# Mutations in a minibinder against an acyl-CoA thioester hydrolase

The target was an acyl-CoA thioester hydrolase from Sphaerotilaceae.

Target sequence: MVFYANYLKFFERGRTEWLRGLGFSQEALRRDEAAMFVVSDTTVRYLRPARLDDEVVVTVRLAESGKASLVIDQQALRGGEVLAEGRIRIGCVDAQTLRPRRIPPNLLASIGPA

Starting binder: QRPAALYISVEIDGERQFFLAINSKGEDLRLEYDEEREELKVFDPDGKLLRSFPIEGAKNVELFQ

In silico complex, binder last:
Amino acid sequence: MVFYANYLKFFERGRTEWLRGLGFSQEALRRDEAAMFVVSDTTVRYLRPARLDDEVVVTVRLAESGKASLVIDQQALRGGEVLAEGRIRIGCVDAQTLRPRRIPPNLLASIGPA
Amino acid sequence: QRPAALYISVEIDGERQFFLAINSKGEDLRLEYDEEREELKVFDPDGKLLRSFPIEGAKNVELFQ
């Protein structure tokens, strides 16, 4: 069984855990900073299908860092074989108004330069 | 065998990369980086080794639960 749509879900999970590991879970960002990230641009190249029982490793690499958005390169791997590649822009918005806002400075310091 | 980390952060060629392992059902798998062999190891939730493959040049490895 082949699920191309699952790659986007895997990529999102990778980004969520990446930020959580840096101390910036989505819930904490919403609660403590009144901020959240939204996806504004997604480019995905599908190279090979994943199967139901595959073990997939998701990578996260910061490609660009701006004041209000991040560009993130991701791969989905199976045993070192690249199944899909993605470039995703996420933007920081106010959690209530959904208007663009600056990424919290301590988050930017934690992720470092691109 | 103790479960490895939920995900791993490593530095390769001066760039920080994060790895997370998931099965097709969306369940979290576990990761361990073997610095001696330069291999990423993937385990099921019960601690059984499922796969390993080379990730060369990784250093400053951080493990997250």

Every structure here was predicted, and every verdict on binding was drawn from those predictions, with nothing measured.

1. The first mutant combined p.Gln17Glu, p.Leu20Phe and p.Asn23Trp. In the binder's second strand, Gln17 lay against target Arg61, while Leu20 touched target Arg13 and Glu17 and shared a backbone hydrogen bond with target Val58. The loop residue Asn23 only grazed target Phe10 and Asp54. The model judged this mutant far less likely to bind than its parent, the starting design. It could not be placed reliably on the target. Two larger aromatic side chains may have crowded the interface, but no single mutation could be blamed.

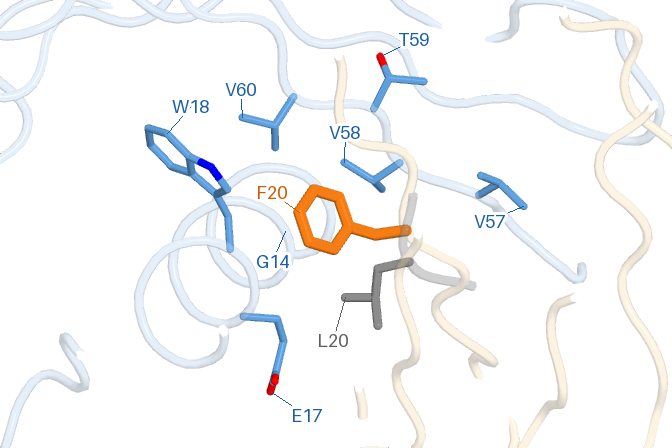
The site of p.Leu20Phe, with the old side chain in gray, the new one in orange and target residues, including Gly14, Glu17 and Val58, in blue. These views use one predicted model apiece and draw its polar contacts as dashes; the text goes by what most predictions agree on, which may be fewer bonds.

2. Next came p.Ala21Met, p.Asn23Ile and p.Arg51Leu. Binder Ala21 brushed target Val56 and Val57, and Asn23 brushed target Phe10 and Asp54. Binder Arg51, in the fifth strand, formed a salt bridge with target Glu55 and touched target Gly79. Predicted binding became far less likely, and the parent was kept. No trustworthy complex emerged, so the loss of the arginine's charge and the added bulk at position 21 were only possible causes.

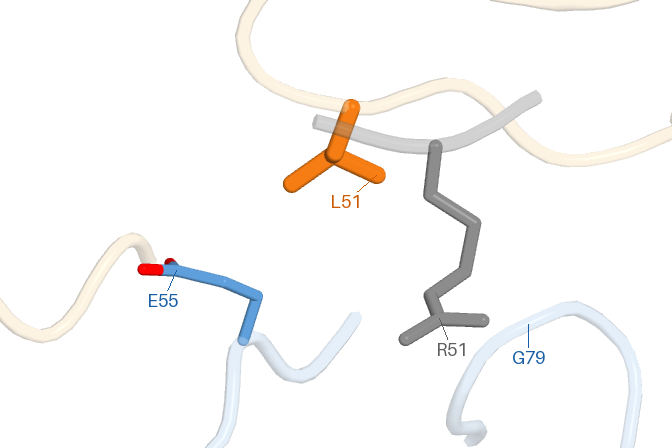
Binder mutation p.Arg51Leu beside target Glu55 and Gly79.

3. This mutant paired p.Ala21Val with p.Ile22Lys in the second strand. Ala21 had little contact with the target, whereas Ile22 rested against target Phe10 and Arg13 and paired its backbone with target Val56. By the model, the mutant was far less likely to bind, and it was dropped. Its position on the target was unresolved. Lysine plausibly suited the site poorly, bringing a positive charge to a nonpolar contact beside an arginine, though the valine may have contributed.

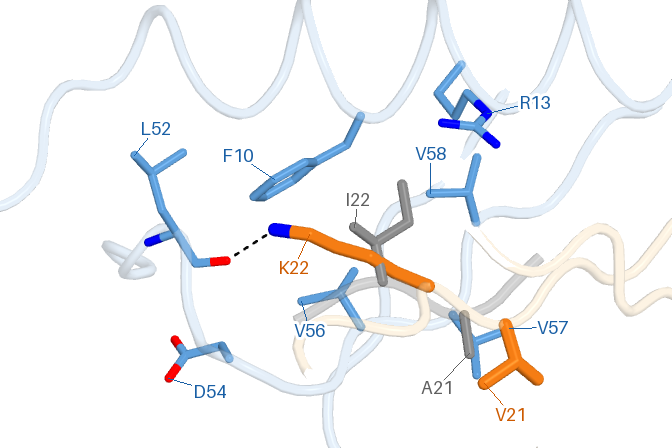
Mutations p.Ile22Lys and p.Ala21Val, with target Phe10, Arg13, Val56 and Val57.

4. The mutations p.Leu20Asn and p.Leu50Ile were made together. Binder Leu20 leaned on the target helix at Arg13 and Glu17, and binder Leu50, in the fifth strand, touched target Glu55. The pair came out far less likely to bind in the model, leaving the parent in place. There was no dependable arrangement to inspect. A shorter, polar asparagine would probably have covered the helix less well than leucine, but this mutant could not separate the two changes.

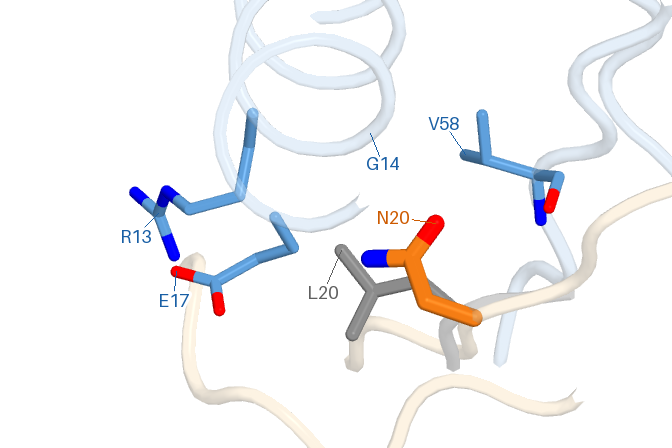
Mutation p.Leu20Asn among target Arg13, Gly14, Glu17 and Val58.

5. The single mutation p.Asp28Asn neutralized a binder loop residue that formed a salt bridge with target Arg13. The model found it about as likely to bind as the parent, which was retained. Asn28 hydrogen-bonded to the same arginine, and binder Leu20 picked up contacts with target Gly14 and Val58. A neutral hydrogen-bond acceptor apparently served about as well as a negative charge here.

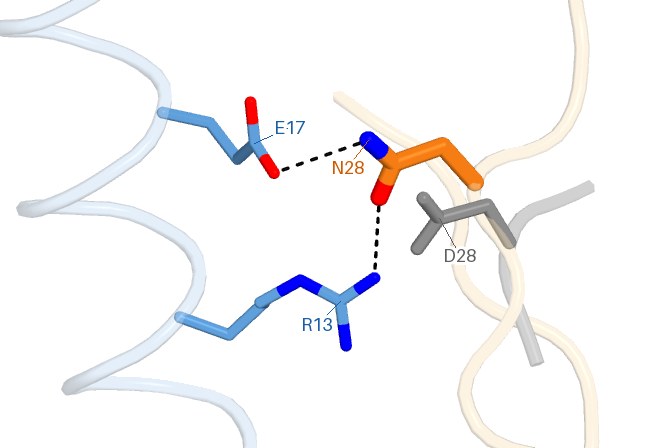
Mutation p.Asp28Asn with target Arg13 and Glu17.

6. Two neighbors in the second strand were changed by p.Arg16Ala and p.Gln17Phe. Arg16 skimmed target Val60 and Arg61, and Gln17 lay against that same Arg61. This mutant was more likely to bind, by the model, and became the parent. Ala16 remained peripheral, while Phe17 kept the contact with target Arg61. Binder Tyr7 gained a hydrogen bond to target Glu17 and no longer rested on target Gly21, and binder Leu20 added target Gly14 and Val58. An aromatic ring against an arginine could have supplied a cation–π interaction, although neither mutation was tested alone.

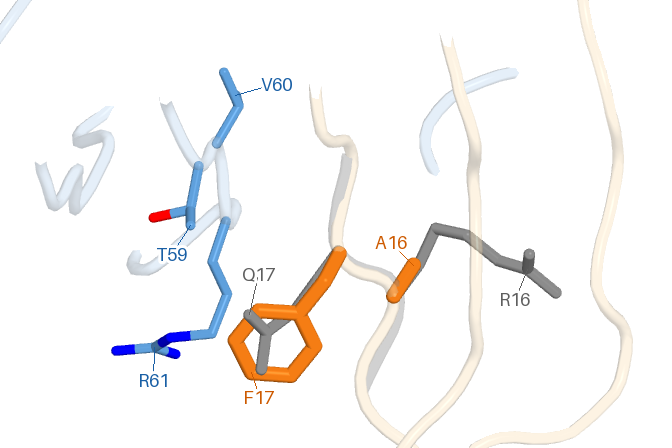
Mutations p.Gln17Phe and p.Arg16Ala alongside target Thr59, Val60 and Arg61.

7. On the new parent, p.Glu15Trp replaced a second-strand glutamate that lay along target Arg61 and formed a salt bridge with it. The modelled likelihood of binding fell steeply, and the mutation was discarded. The model settled on no convincing complex. Either the lost charge pair or the bulk of the indole might have mattered, and this mutant alone could not distinguish them.

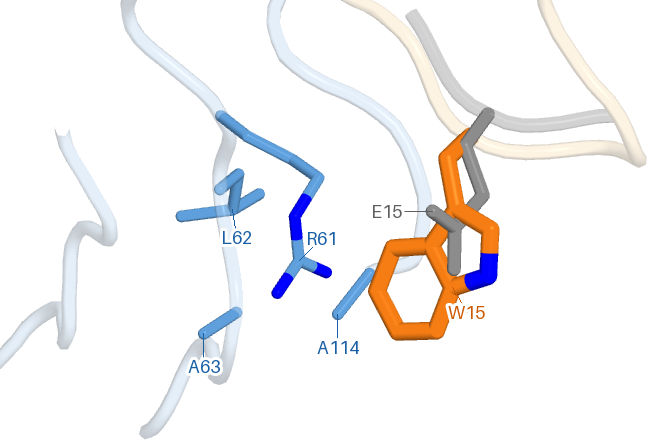
Mutation p.Glu15Trp with target Arg61, Leu62, Ala63 and Ala114.

8. This mutant carried p.Tyr7Phe, p.Leu20Phe and p.Ser24Pro. Tyr7, in the first strand, touched and hydrogen-bonded to target Glu17, and Leu20 contacted target Arg13, Gly14, Glu17 and Val58. The loop residue Ser24 hydrogen-bonded to the backbones of target Leu52 and Asp54. The model rated the combination far less likely to bind, so the parent stood. Phe7 touched target Glu17 and Gly21 without the hydrogen bond, and Phe20 kept its backbone bond to target Val58 but no longer nestled against it. Pro24 touched target Phe10, Arg51, Leu52, Asp54 and Val56, yet made neither of serine's bonds. Binder Glu15 and Ile22 also lost packing against target Arg61 and Arg13, respectively. Missing hydrogen bonds and a poorer fit at position 20 were both plausible causes.

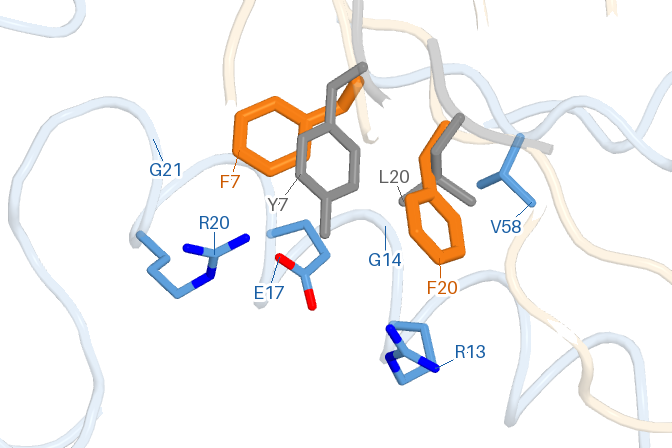
Mutations p.Leu20Phe and p.Tyr7Phe near target Arg13, Gly14, Glu17, Gly21 and Val58.

9. Here p.Ala21Val was joined by p.Asp28Gly and p.Leu50Phe. Ala21 lightly touched target Val56 and Val57, Asp28 paired with target Arg13, and Leu50 met target Glu55. Binding was predicted to be far less likely, and none was kept. The binder had no well-defined placement. Glycine removed the side-chain partner of target Arg13, which asparagine had preserved in mutant 5, but crowding from either enlarged residue was also possible.

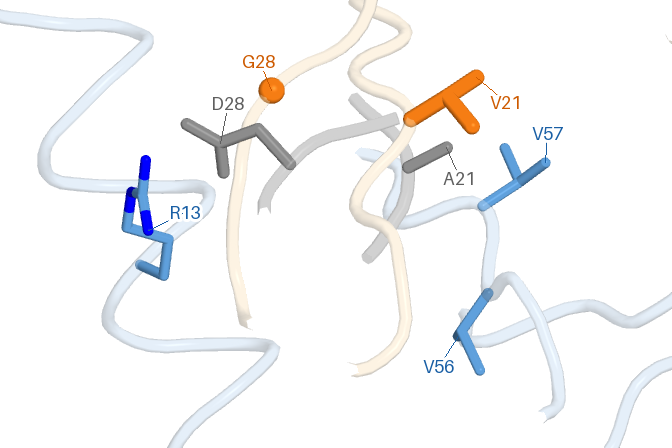
Mutations p.Ala21Val and p.Asp28Gly with target Arg13, Val56 and Val57.

10. The mutation p.Glu15Lys reversed the charge of the binder residue that formed a salt bridge with target Arg61. The model considered this mutant more likely to bind, and it became the parent. Lys15 still lay against the arginine, now with two positive charges close together, so the contacts did not explain the gain. The salt bridge was evidently dispensable, which suggested that tryptophan had fared badly in mutant 7 because of its size or shape.

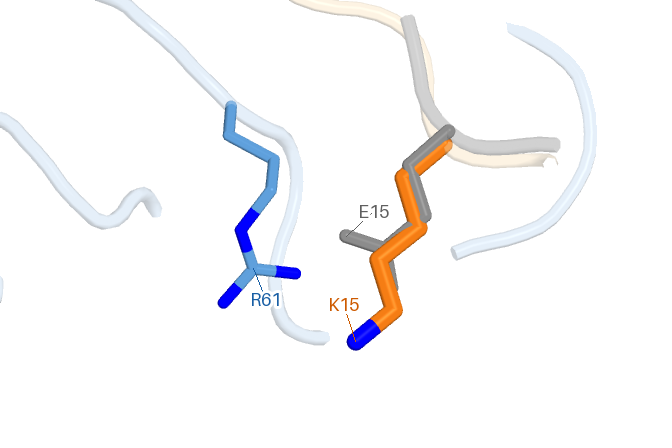
Mutation p.Glu15Lys next to target Arg61.

11. In the fourth strand, p.Leu40Phe enlarged a binder residue that sat against target Val57. That change alone made binding far less likely in the model, and it was rejected. Phe40 made no consistent contact with the target. Binder Ile22 gained target Val58, but binder Ala21 lost target Val57, binder Phe53 lost target Leu77, and binder Ser24 lost its hydrogen bond to target Leu52. The ring probably did not fit the leucine's space and disturbed the surrounding interface.

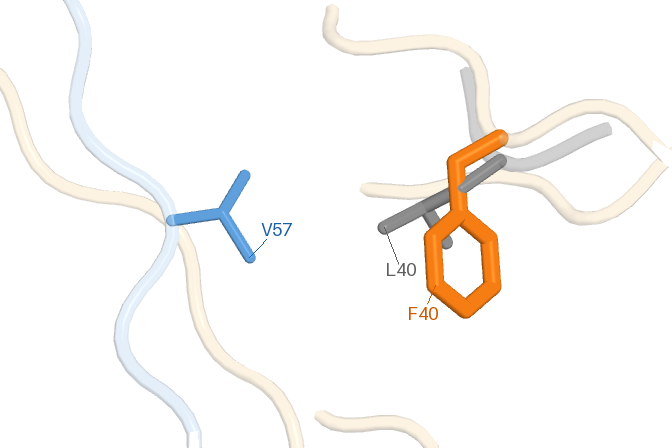
Mutation p.Leu40Phe and target Val57.

12. The next mutant combined p.Phe19Asp and p.Ser24Asn. Phe19, in the second strand, covered target Val57 and Thr59, while Ser24 hydrogen-bonded to the backbone of target Leu52. It proved far less likely to bind, according to the model, and the parent was unchanged. No reliable binding geometry was found. Putting a carboxylate where an aromatic ring had covered a valine seemed the likelier problem, though the loop mutation could not be cleared.

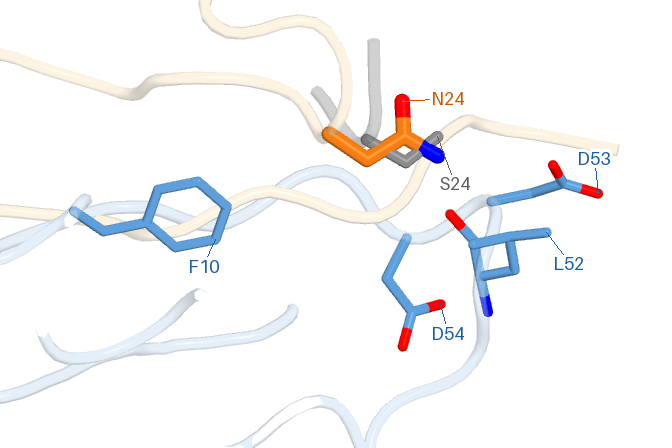
Mutation p.Ser24Asn, with the mutant laid onto the parent's pose, near target Phe10, Leu52, Asp53 and Asp54.

13. The mutations p.Leu20Phe and p.Ser24Pro returned, this time with Tyr7 intact. Leu20 contacted target Gly14, Glu17 and Val58, and Ser24 bonded to the backbone of target Leu52. The model made this mutant far less likely to bind, and it was set aside. Phe20 touched target Arg13 and Glu17 and kept its backbone bond, but gave up the packing against target Gly14 and Val58. Pro24 made the same contacts as in mutant 8. Binder Tyr7 lost its hydrogen bond to target Glu17 while gaining target Gly21, and binder Arg51 lost target Arg78 and Gly79. The pair was thus damaging without p.Tyr7Phe, perhaps because the ring fitted poorly or because proline could not donate a hydrogen bond.

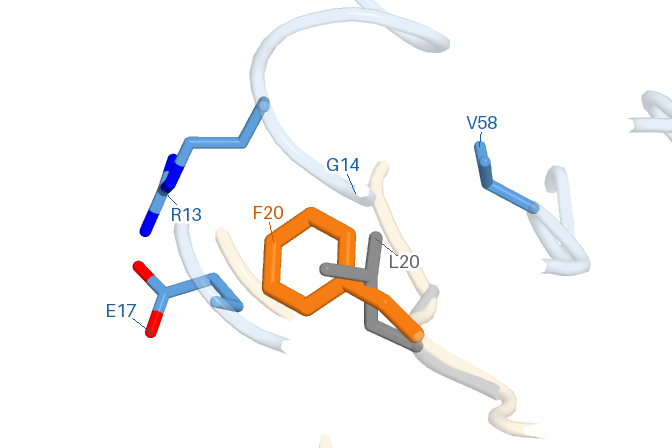
Mutation p.Leu20Phe surrounded by target Arg13, Gly14, Glu17 and Val58.

14. This time p.Leu20Asn was made alone, replacing the leucine that sat among target Gly14, Glu17 and Val58. The predicted chance of binding dropped sharply, and leucine stayed. Asn20 preserved the backbone hydrogen bond to target Val58 but none of the packing. Binder Arg51 and Phe53 also lost target Arg78 and Leu77, respectively. Backbone pairing was apparently not enough without a nonpolar side chain between the target's helix and strand.

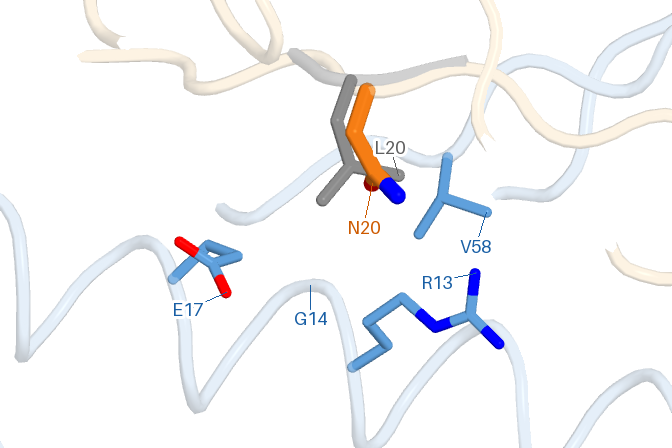
Target Arg13, Gly14, Glu17 and Val58 around binder mutation p.Leu20Asn.

15. This mutant brought together p.Tyr7Asn, p.Ala16Arg and p.Leu63Val. Tyr7 touched and hydrogen-bonded to target Glu17, Ala16 grazed target Val60 and Arg61, and Leu63, in the sixth strand, had no persistent target contact. By the model it was more likely to bind, and all three mutations passed into the parent. Asn7 scarcely reached target Glu17, the restored Arg16 stayed peripheral, and Val63 still lacked a lasting contact. Binder Ala21, Arg51 and Phe53 lost target Val57, Arg78 and Leu77, respectively. Nothing in these contacts accounted for the improvement, and no one mutation could take the credit.

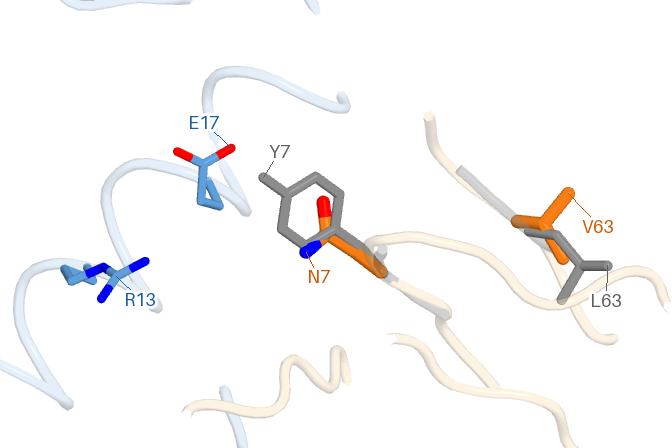
Mutations p.Tyr7Asn and p.Leu63Val, shown with target Arg13 and Glu17.

16. The mutations p.Asn7Ser and p.Phe53Met were tried together. Asn7 only brushed target Glu17, while Phe53, in the fifth strand, lay over target Val57, Gly79 and Gly80. The modelled likelihood of binding was essentially unchanged, and the parent was kept. Ser7 had no stable contact, and Met53 retained the phenylalanine's partners while adding target Leu77. Binder Arg51 gained packing against target Glu55 and Arg78, and binder Leu20 traded target Gly14 and Val58 for target Arg13. A flexible hydrophobic side chain seemed able to stand in for the ring.

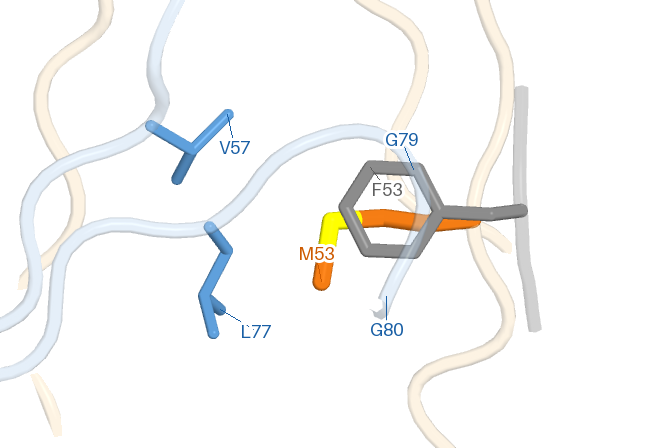
Mutation p.Phe53Met with target Val57, Leu77, Gly79 and Gly80.

The best design was mutant 15, which differed from the start by p.Tyr7Asn, p.Glu15Lys, p.Gln17Phe and p.Leu63Val. The model judged it far more likely to bind than the starting design and predicted its interface with confidence.

Final binder: QRPAALNISVEIDGKRFFFLAINSKGEDLRLEYDEEREELKVFDPDGKLLRSFPIEGAKNVEVFQ

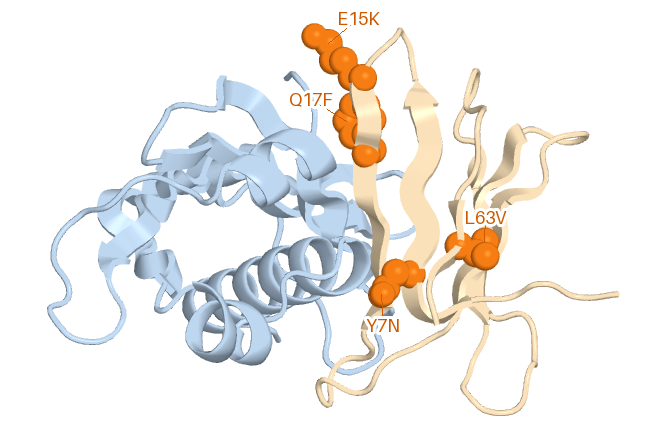
The whole final complex, with the target in pale blue, the binder in pale orange and the side chains that differ from the start as orange spheres.

The predictions favored a binder that extended the target's sheet, with the backbones of binder Phe18, Leu20, Ile22 and Ser24 bonded to target Val60, Val58, Val56 and Asp54. Nonpolar side chains at binder positions 18, 20 and 22 covered the target helix from Phe10 to Trp18, and the evidence was clearest for leucine at 20. Binder Phe19, Leu40 and Phe53 gathered around target Val57, with leucine preferred to phenylalanine at 40 and methionine apparently tolerated at 53.

At the edges, the favored design set phenylalanine at 17 and lysine at 15 against target Arg61. Target Arg13 was served by either aspartate or asparagine at binder position 28, and target Glu55 paired with binder Arg51. The predictions argued directly against asparagine at binder position 20, phenylalanine at 40 and tryptophan at 15. On the weaker evidence of combined mutations, they also discouraged charges at 19 or 22, larger residues at 20, 21 or 23, and replacing Ser24.